Mutating an antibody Fv against an XRE-family transcriptional regulator

The target, a transcriptional regulator with an XRE-family helix-turn-helix domain from Cytophagales, had this sequence, which may cover only one domain of the protein: MYIGSKLRKLRDQRRISTREIADKAGIAQSTYLDWEQDKTSPRLKNFAKLAEAFQLSPKELMDYLLDGKGEETLRS

The binder, an antibody Fv, started from these heavy and light chains: VH: QVQLQQSGAELVKPGASVKISCKASGVTFTKYYMNWVKQRPGKGLEWIGQIYPENGKTNYNGKFKGKATLTADKSSSTAYMQLSSLSSEDSAVYFCARMYERRGLYFMDYWGQGTSVTVSS VL: DIQMTQTTSSLSASLGDRVTISCRASQDTGDYLNWYQQKPDGTVKLLIYYVFFPASGVPSRFSGSGSGTDYSLTISNLEQEDIATYFCQQYKQPPYTFGGGTKLEIK

Co-folded model of the target and the binder:
């Protein structure tokens, strides 16, 4: 799962640091940084912790990460 | 709404070839792999392969290399699968399905109605 | 290749029951696992993606769980329309393999 850019954008919109969001999620900052860099992906257990830290449900976070889900746009 | 309309049932003889079609509507706004799936009676589903209609790139299940050939026509929004050298083991229902892909998540979110192929001697 | 096994091929239950359909992978799927529903008329639809997340329009009585090699689909409060065959599918790597299916019937 390649979500790093969406995570960074979500965090920037909330004006919080990588350390702050990692602390809120109970996740090592280096682990969170790896996710933002697409070096690794969160597993579902950590996904739920991350969603809570962003004050989102897991479904809301997934919907945000897949922004444009079911998008039916023409490519010209 | 995305709709996938497949061609009608086929009754064919052993050794022949058949080409089934899958016409998409509502997918003209985005590019997606079109997948093909086989279901024999009382059997599970088998992934055959996929085609990216924009450039014709294909990926096949090795089990179906030499059996299935996938093509696409962008101007008609139609994907095709040709099955060659038909035998009784090729008697099945064949589905096309759009593979939604975003950020490394893949799922077949829209399926055609299926095309029955019956190989009889 | 990753092999997907649904050891229960057929399952019979009553309306209102809670049923659980199991799926096992021959190796870790990395949580790259989906569930599909095939109705008796042969139509197929996506039910659950990425182990847990319902597709659009899927009733809340459907839920997915599991990780690694062991996954489950649970249907609470079984309804007549839930008569179908249920397939798990991994997409960690090609070929994208399906389980053998579990046919759910109402007593």
């Amino acid at each position: 799962m390649y979500i790093g850019s969406k995570l960074r954008k979500l965090r920037d919109q909330r004006r919080i640091s990588t350390r702050e969001i990692a602390d809120k999620a109970g996740i090592a900052q280096s682990t969170y940084l790896d996710w933002e860099q697409d070096k690794t992906s969160p597993r579902l257990k950590n996904f739920a912790k991350l969603a809570e830290a962003f004050q989102l449900s897991p479904k809301e976070l997934m919907d945000y990460l897949l922004d444009g889900k079911g998008e039916e746009t023409l490519r010209s | 709404q995305v709709q996938l309309q497949q061609s009608g049932a086929e009754l064919v003889k052993p050794g022949a070839s058949v080409k089934i079609s899958c016409k998409a509507s509502g997918v003209t706004f985005t590019k997606y792999y079109m997948n093909w799936v086989k279901q024999r009676p009382g059997k599970g589903l088998e992934w055959i392969g996929q085609i990216y209609p924009e450039n014709g790139k294909t990926n096949y299940n090795g089990k179906f290399k030499g059996k299935a050939t996938l093509t696409a026509d962008k101007s008609s929004s139609t994907a095709y699968m040709q099955l060659s050298s038909l035998s009784s083991e090729d008697s099945a229902v064949y589905f096309c399905a759009r593979m939604y892909e975003r950020r490394g998540l893949y799922f077949m979110d829209y399926w055609g109605q299926g095309t029955s192929v019956t190989v009889s001697s | 290749d990753i092999q997907m096994t649904q050891t229960t091929s057929s399952l019979s239950a009553s309306l209102g029951d809670r049923v659980t359909i199991s799926c096992r992978a021959s190796q870790d799927t990395g949580d790259y696992l989906n569930w599909y529903q095939q109705k008796p008329d042969g139509t197929v639809k996506l039910l659950i993606y990425y182990v847990f997340f319902p597709a659009s329009g899927v009733p809340s009585r459907f839920s997915g769980s599991g990780s690694g090699t062991d996954y489950s689909l649970t249907i609470s409060n079984l309804e007549q329309e839930d008569i179908a065959t249920y397939f798990c599918q991994q997409y960690k790597q090609p070929p994208y393999t399906f389980g053998g299916g579990t046919k759910l019937e109402i007593k």

The site brought together the target's N-terminus, the stretch around Arg43, Leu44 and Phe47, and a helical surface running from Pro58 to Leu66. In the starting design, heavy CDR-H3 lay against the N-terminus and target Leu66, while light CDR-L2 and its neighbors covered target Leu44 and Met62. Antibody residues are labeled heavy or light and numbered sequentially along each chain; all other residues belong to the target. Every structure and every effect on binding described here was computed, not measured.

1. The first trial made the mutation light Asp28→Asn, at a CDR-L1 position with no consistent contact with the target. Predicted binding was greatly reduced, and the starting design remained the current lead. The variant could not be placed on the target with confidence. Asparagine is close to aspartate in shape but has no charge, so the charge may have mattered, although the starting contacts offered no explanation.

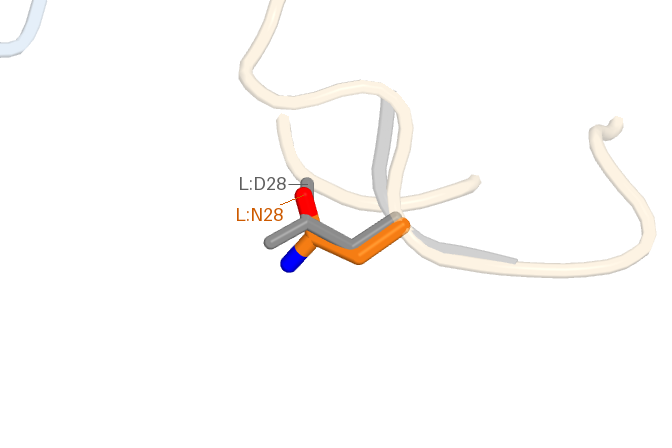
Light Asp28→Asn overlaid on the earlier design's pose, with the old side chain gray and the new one orange; target residues, blue in the close-ups, are too distant to appear here. Each close-up shows one of several predicted models, with close polar atoms joined by dashes; only those that persist from model to model count as bonds in the text.

2. Light Gly30→Leu added a side chain to CDR-L1 where the glycine had made no lasting target contact. Predicted binding was essentially unchanged, and the mutation was not kept. The leucine just grazed target Arg43. Elsewhere, light Phe52 came to rest on target Pro58, and heavy Arg103 lost touch with target Ile3. Position 30 seemed to lie at the rim, with room for a leucine but little for it to bury.

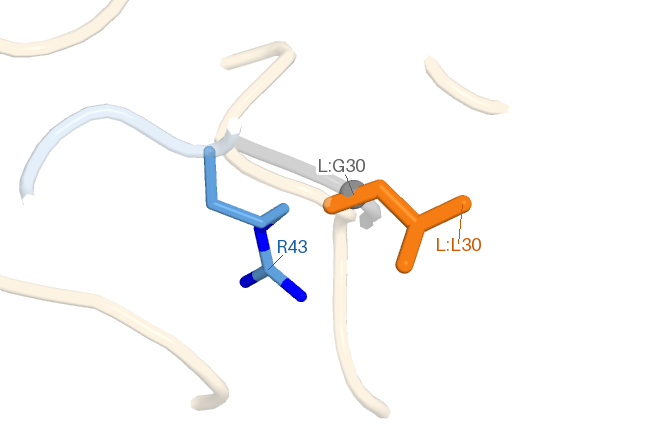
Light Gly30→Leu beside target Arg43.

3. Heavy Leu105→Val + light Phe53→Leu made two hydrophobic side chains smaller. Heavy Leu105, in CDR-H3, had lain against target Met1, Met62 and Leu66; light Phe53, in CDR-L2, had spanned target Leu44, Phe47, Pro58, Lys59 and Met62. The pair outperformed the starting design in silico and became the current lead. In a shifted pose, the valine kept the same partners, while the new leucine retained only Pro58, Lys59 and Met62. Light Phe52 gained contact with target Pro58, and heavy Arg103 left target Ile3. Less bulk may have let the two surfaces settle together better, but neither mutation was tested alone.

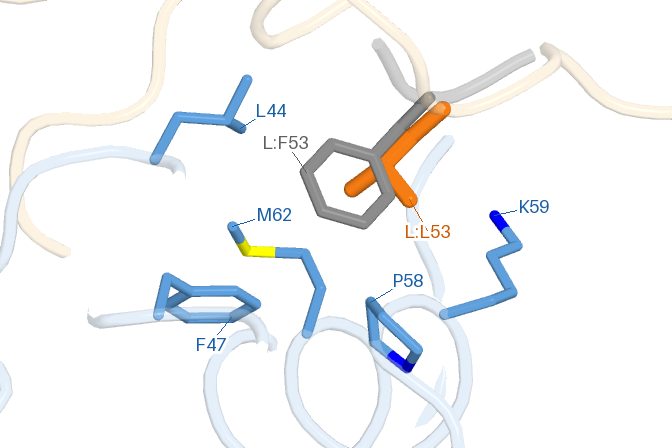
Light Phe53→Leu among target Leu44, Phe47, Pro58, Lys59 and Met62.

4. Next came light Tyr49→Asp + light Leu53→Pro. The tyrosine, a framework residue, had rested on target Met62, and the leucine on target Pro58, Lys59 and Met62. The calculation strongly disfavored the combination, which was dropped. No reliable pose emerged. Aspartate would bring a charge to a nonpolar contact, and proline would shorten the side chain and constrain the CDR-L2 backbone. Either could have been responsible.

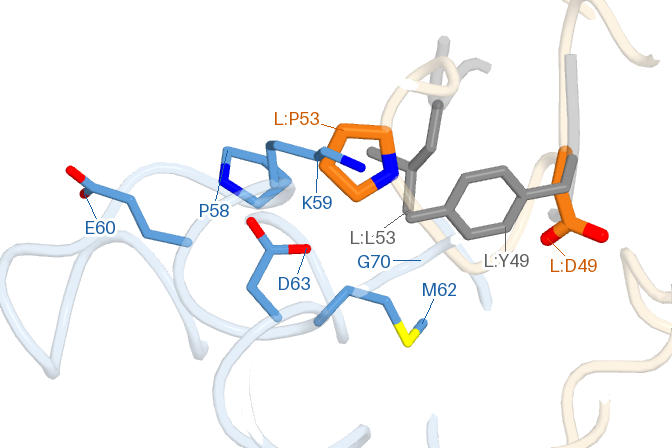
Light Tyr49→Asp + light Leu53→Pro overlaid on the earlier pose, near target Pro58, Lys59, Glu60, Met62 and Asp63.

5. Heavy Arg98→Leu + light Gly30→His changed an arginine at the base of CDR-H3, which had no regular target contact, and a glycine that now brushed target Arg43. The variant underperformed the current lead in silico and was set aside. The leucine made no steady contact either, and the histidine only skimmed Arg43. The pose moved, however, and heavy Arg103 lost a hydrogen bond to target Ser5 while gaining contact with target Leu66. An arginine at this position often supports the shape of CDR-H3, so an indirect effect was plausible, though the histidine could not be excluded.

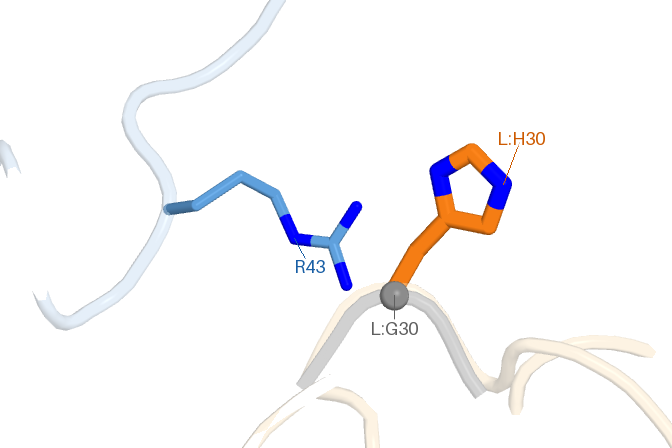
Light Gly30→His beside target Arg43.

6. Light Asp28→Asn was tried again, this time in the current lead, where the aspartate formed a salt bridge with target Arg43. Predicted binding was sharply reduced, and the aspartate stayed. The variant had no trustworthy pose. A neutral amide cannot replace a carboxylate in an ion pair, but the same mutation had been just as unwelcome in trial 1, when no bridge was evident. The charge may therefore have had a broader role, such as complementing this basic part of the target at a distance.

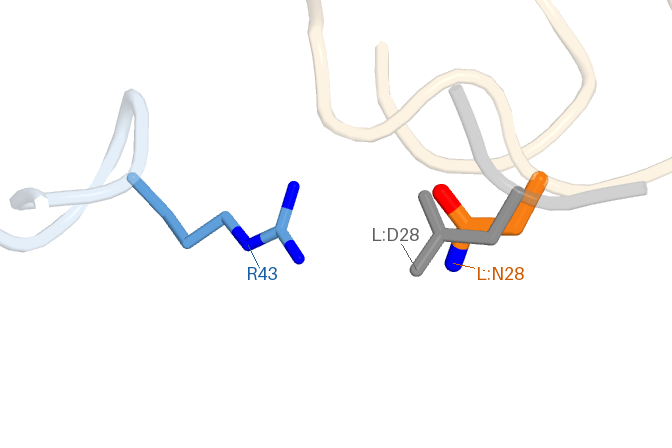
Light Asp28→Asn with target Arg43.

7. Light Tyr50→Arg replaced a CDR-L2 ring that sat against target Met1, Leu44, Phe47 and Met62. This mutation was heavily disfavored by the calculation and was not retained. The model gave no dependable placement of the antibody. All of those neighbors were nonpolar, so the likely cost was exchanging a flat, well-packed ring for a charged group that would have to shed water with little compensation.

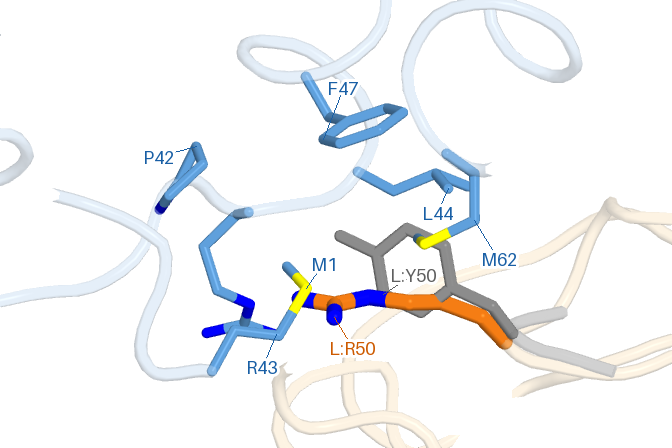
Light Tyr50→Arg overlaid on the earlier pose, among target Met1, Pro42, Arg43, Leu44, Phe47 and Met62.

8. Heavy Gly104→Ser + light Gly30→Ser gave small polar side chains to two loop glycines. The heavy-chain glycine had been in faint contact with target Met1 and Tyr2, and the light-chain one with target Arg43. The variant underperformed by a wide margin in silico, leaving the current lead in place. Its pose was uncertain. Because light position 30 had accepted leucine, suspicion fell more on heavy position 104, where CDR-H3 may have needed glycine's small size or backbone freedom. The paired change could not establish this.

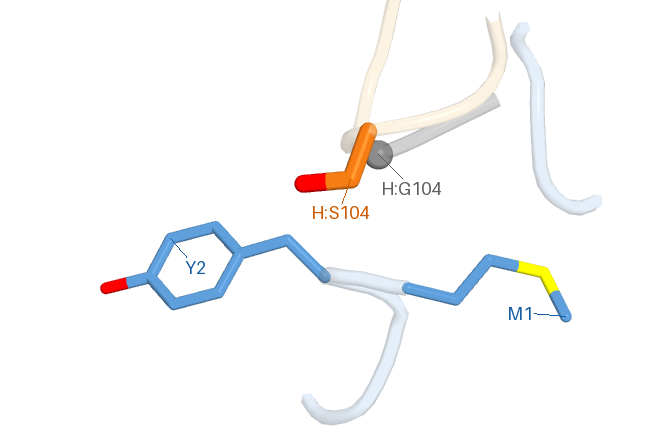
Heavy Gly104→Ser next to target Met1 and Tyr2.

9. Light Tyr50→Phe removed only the hydroxyl from the ring that contacted target Met1, Leu44, Phe47 and Met62. Predicted binding was improved, and this variant became the current lead. Phenylalanine kept all of those partners. New hydrogen bonds appeared between light Tyr32 and target Ser41, and between the backbone of light Pro54 and target Lys59. Together with the arginine result, this suggested a pocket suited to a wholly nonpolar ring, where even a hydroxyl was a burden.

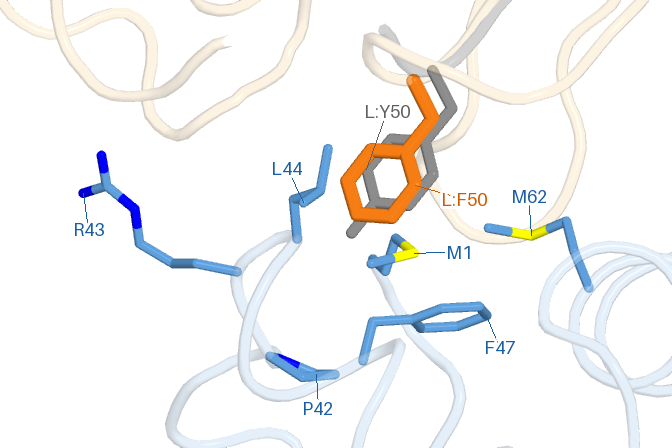
Light Tyr50→Phe among target Met1, Pro42, Arg43, Leu44, Phe47 and Met62.

10. Light Asp28→Leu + light Tyr32→Arg altered two polar residues of CDR-L1. The aspartate had been paired with target Arg43, and the tyrosine had hydrogen-bonded to target Ser41 and the backbone of target Met1. Predicted binding was much reduced, and both mutations were discarded. No credible complex was obtained. The pair removed a negative charge and added a positive one in a loop facing Arg43, which probably made the two surfaces less compatible. Given the earlier results at position 28, losing the aspartate might have been enough, so the effect of the arginine remained unknown.

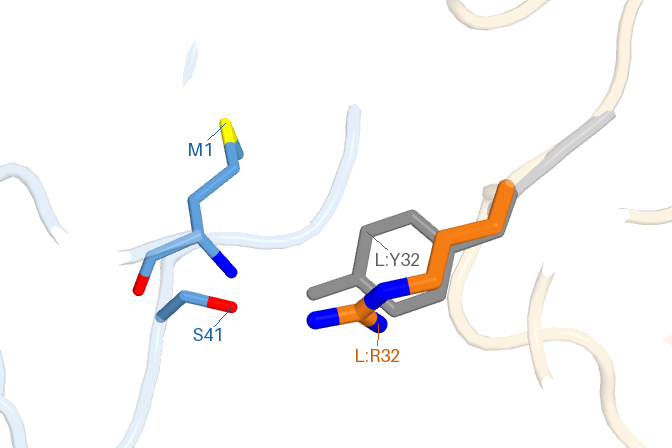
Light Tyr32→Arg overlaid on the earlier pose, near target Met1 and Ser41.

11. Light Leu53→Glu put an acid in place of the leucine lying on target Pro58, Lys59 and Met62. The variant fell far short of the current lead in silico and was not carried forward. Its position on the target was poorly defined. Although a nearby lysine might seem to invite glutamate, the proline, the methionine and the lysine's own hydrocarbon stem offered a largely greasy surface. A carboxylate probably suited it much less well than leucine or the original phenylalanine.

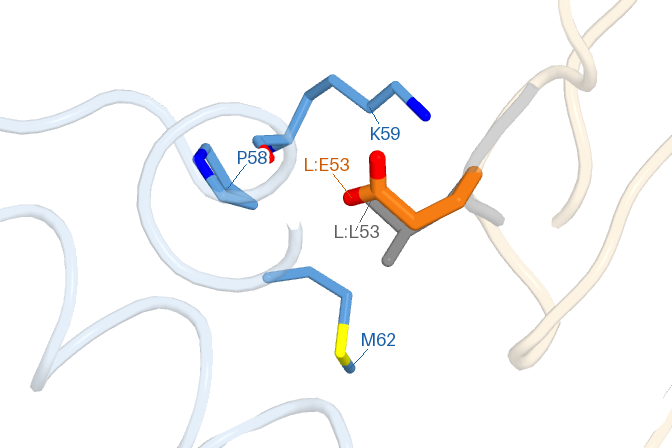
Light Leu53→Glu overlaid on the earlier pose, against target Pro58, Lys59 and Met62.

12. Light Gly30→Leu was revisited in the current lead, whose glycine made only glancing contact with target Arg43. The calculation showed no clear preference, so the glycine was kept. This time the leucine packed against Arg43, and heavy Arg103 gained a salt bridge with target Glu71. Added contacts thus did not guarantee a predicted gain, perhaps because interactions at an exposed rim compete with water.

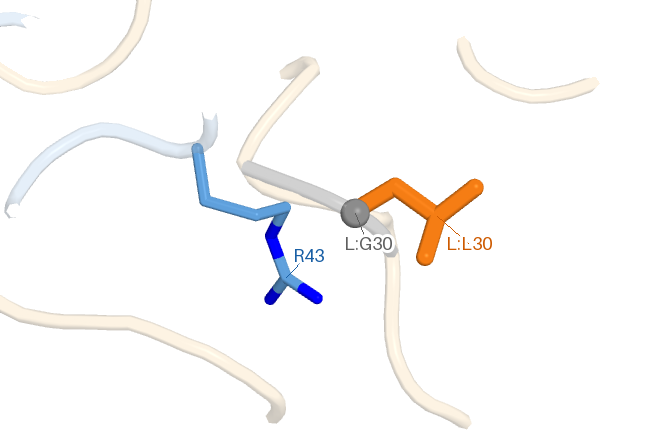
Light Gly30→Leu with target Arg43.

13. Light Phe52→Ile exchanged an aromatic ring for a branched aliphatic side chain at a CDR-L2 position touching target Leu44 and Pro58. The mutation was strongly favored by the calculation, and the variant became the current lead. Isoleucine touched the same residues, so the contacts alone did not account for the size of the gain. Its compact shape may have fitted between them more comfortably, or its branching may have steadied the loop.

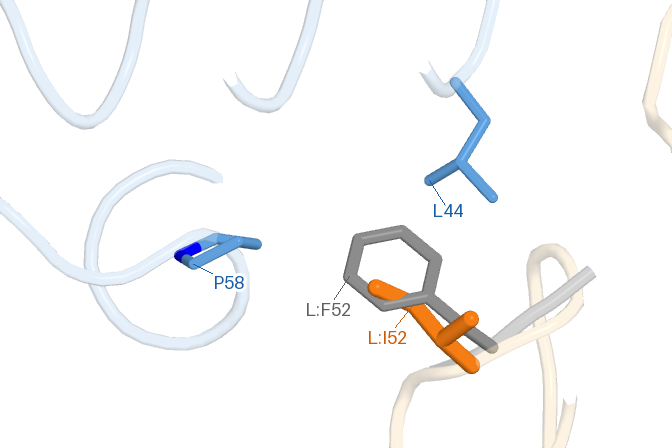
Light Phe52→Ile with target Leu44 and Pro58.

14. Light Asp31→Thr changed a CDR-L1 residue that lay against target Arg43 and Leu44, forming a salt bridge with the former and a hydrogen bond to the backbone of the latter. Predicted binding was reduced, and the aspartate was retained. Threonine still touched both residues but made neither polar interaction. The pose also shifted, and light Tyr32 lost its hydrogen bond to target Ser41. The carboxylate appeared to fix the position of CDR-L1 in a way that packing alone could not.

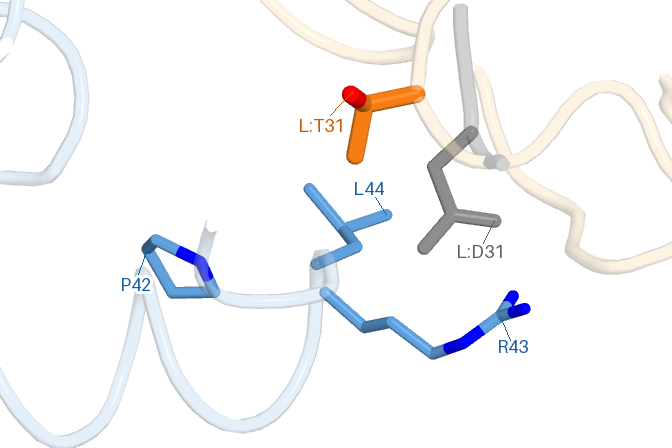
Light Asp31→Thr with target Pro42, Arg43 and Leu44.

15. Heavy Arg103→Asn shortened a CDR-H3 residue that had packed against target Tyr2 and Lys6. The arginine had also hydrogen-bonded to target Ser5 and the backbones of target Tyr2 and Leu65, with a further main-chain bond to Tyr2. The variant underperformed in silico, and the current lead stood. Asparagine preserved the main-chain bond, the packing on Tyr2 and the bond to Leu65, but lost Ser5, Lys6 and the other bond to Tyr2. Arginine's reach and multiple hydrogen-bond donors apparently outweighed any repulsion from the neighboring lysine.

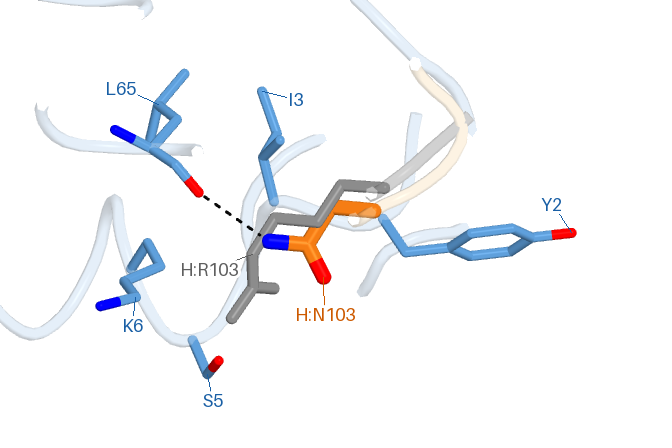
Heavy Arg103→Asn among target Tyr2, Ile3, Ser5, Lys6 and Leu65.

16. Heavy Gly26→Tyr introduced a large ring into CDR-H1, where the glycine had lightly brushed target Leu74 and Arg75. The variant was on a par with the current lead in silico and was not adopted. Tyrosine found no stable contact. This end of the target may have been too peripheral or too mobile to offer the ring a seat.

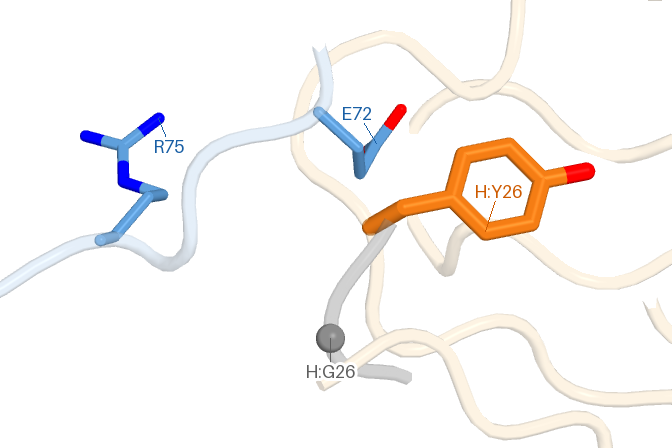
Heavy Gly26→Tyr near target Glu72 and Arg75.

The best design overall was the one from trial 13, carrying heavy Leu105→Val + light Tyr50→Phe + light Phe52→Ile + light Phe53→Leu. It far outperformed the starting design in silico, and its interface was predicted with confidence.

Its sequences were: VH: QVQLQQSGAELVKPGASVKISCKASGVTFTKYYMNWVKQRPGKGLEWIGQIYPENGKTNYNGKFKGKATLTADKSSSTAYMQLSSLSSEDSAVYFCARMYERRGVYFMDYWGQGTSVTVSS VL: DIQMTQTTSSLSASLGDRVTISCRASQDTGDYLNWYQQKPDGTVKLLIYFVILPASGVPSRFSGSGSGTDYSLTISNLEQEDIATYFCQQYKQPPYTFGGGTKLEIK

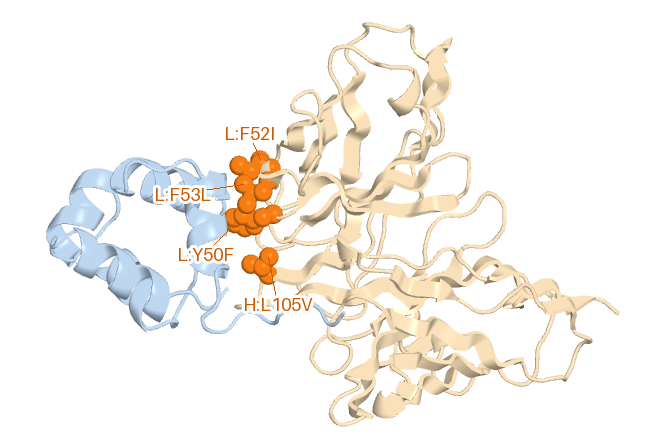
The whole final complex, with the target pale blue, the binder pale orange and the side chains that differ from the start shown as orange spheres.

On this target, the predictions favored a closely fitted nonpolar core over Met1, Leu44, Phe47, Pro58 and Met62. They preferred phenylalanine at light 50 and isoleucine at light 52, with light Tyr49 and Val51 alongside. The smaller light Leu53 and heavy Val105 were favored as a pair. Around the core, the calculation favored aspartates at light 28 and 31, facing target Arg43, and a long hydrogen-bond donor, arginine, at heavy 103, reaching target Tyr2, Ser5 and Leu65. Light Tyr32, light Pro54 and heavy Arg102 supplied further modeled hydrogen bonds, although none was tested alone.

The predictions argued most clearly against placing a charge at light 50 or 53, removing either CDR-L1 aspartate, or shortening heavy Arg103. Changes at light Tyr49, light Tyr32, heavy Arg98 and heavy Gly104 were disfavored only in combination with other mutations, so they warranted caution more than a firm rule. Extra bulk at the rim, at light 30 or heavy 26, brought no predicted benefit.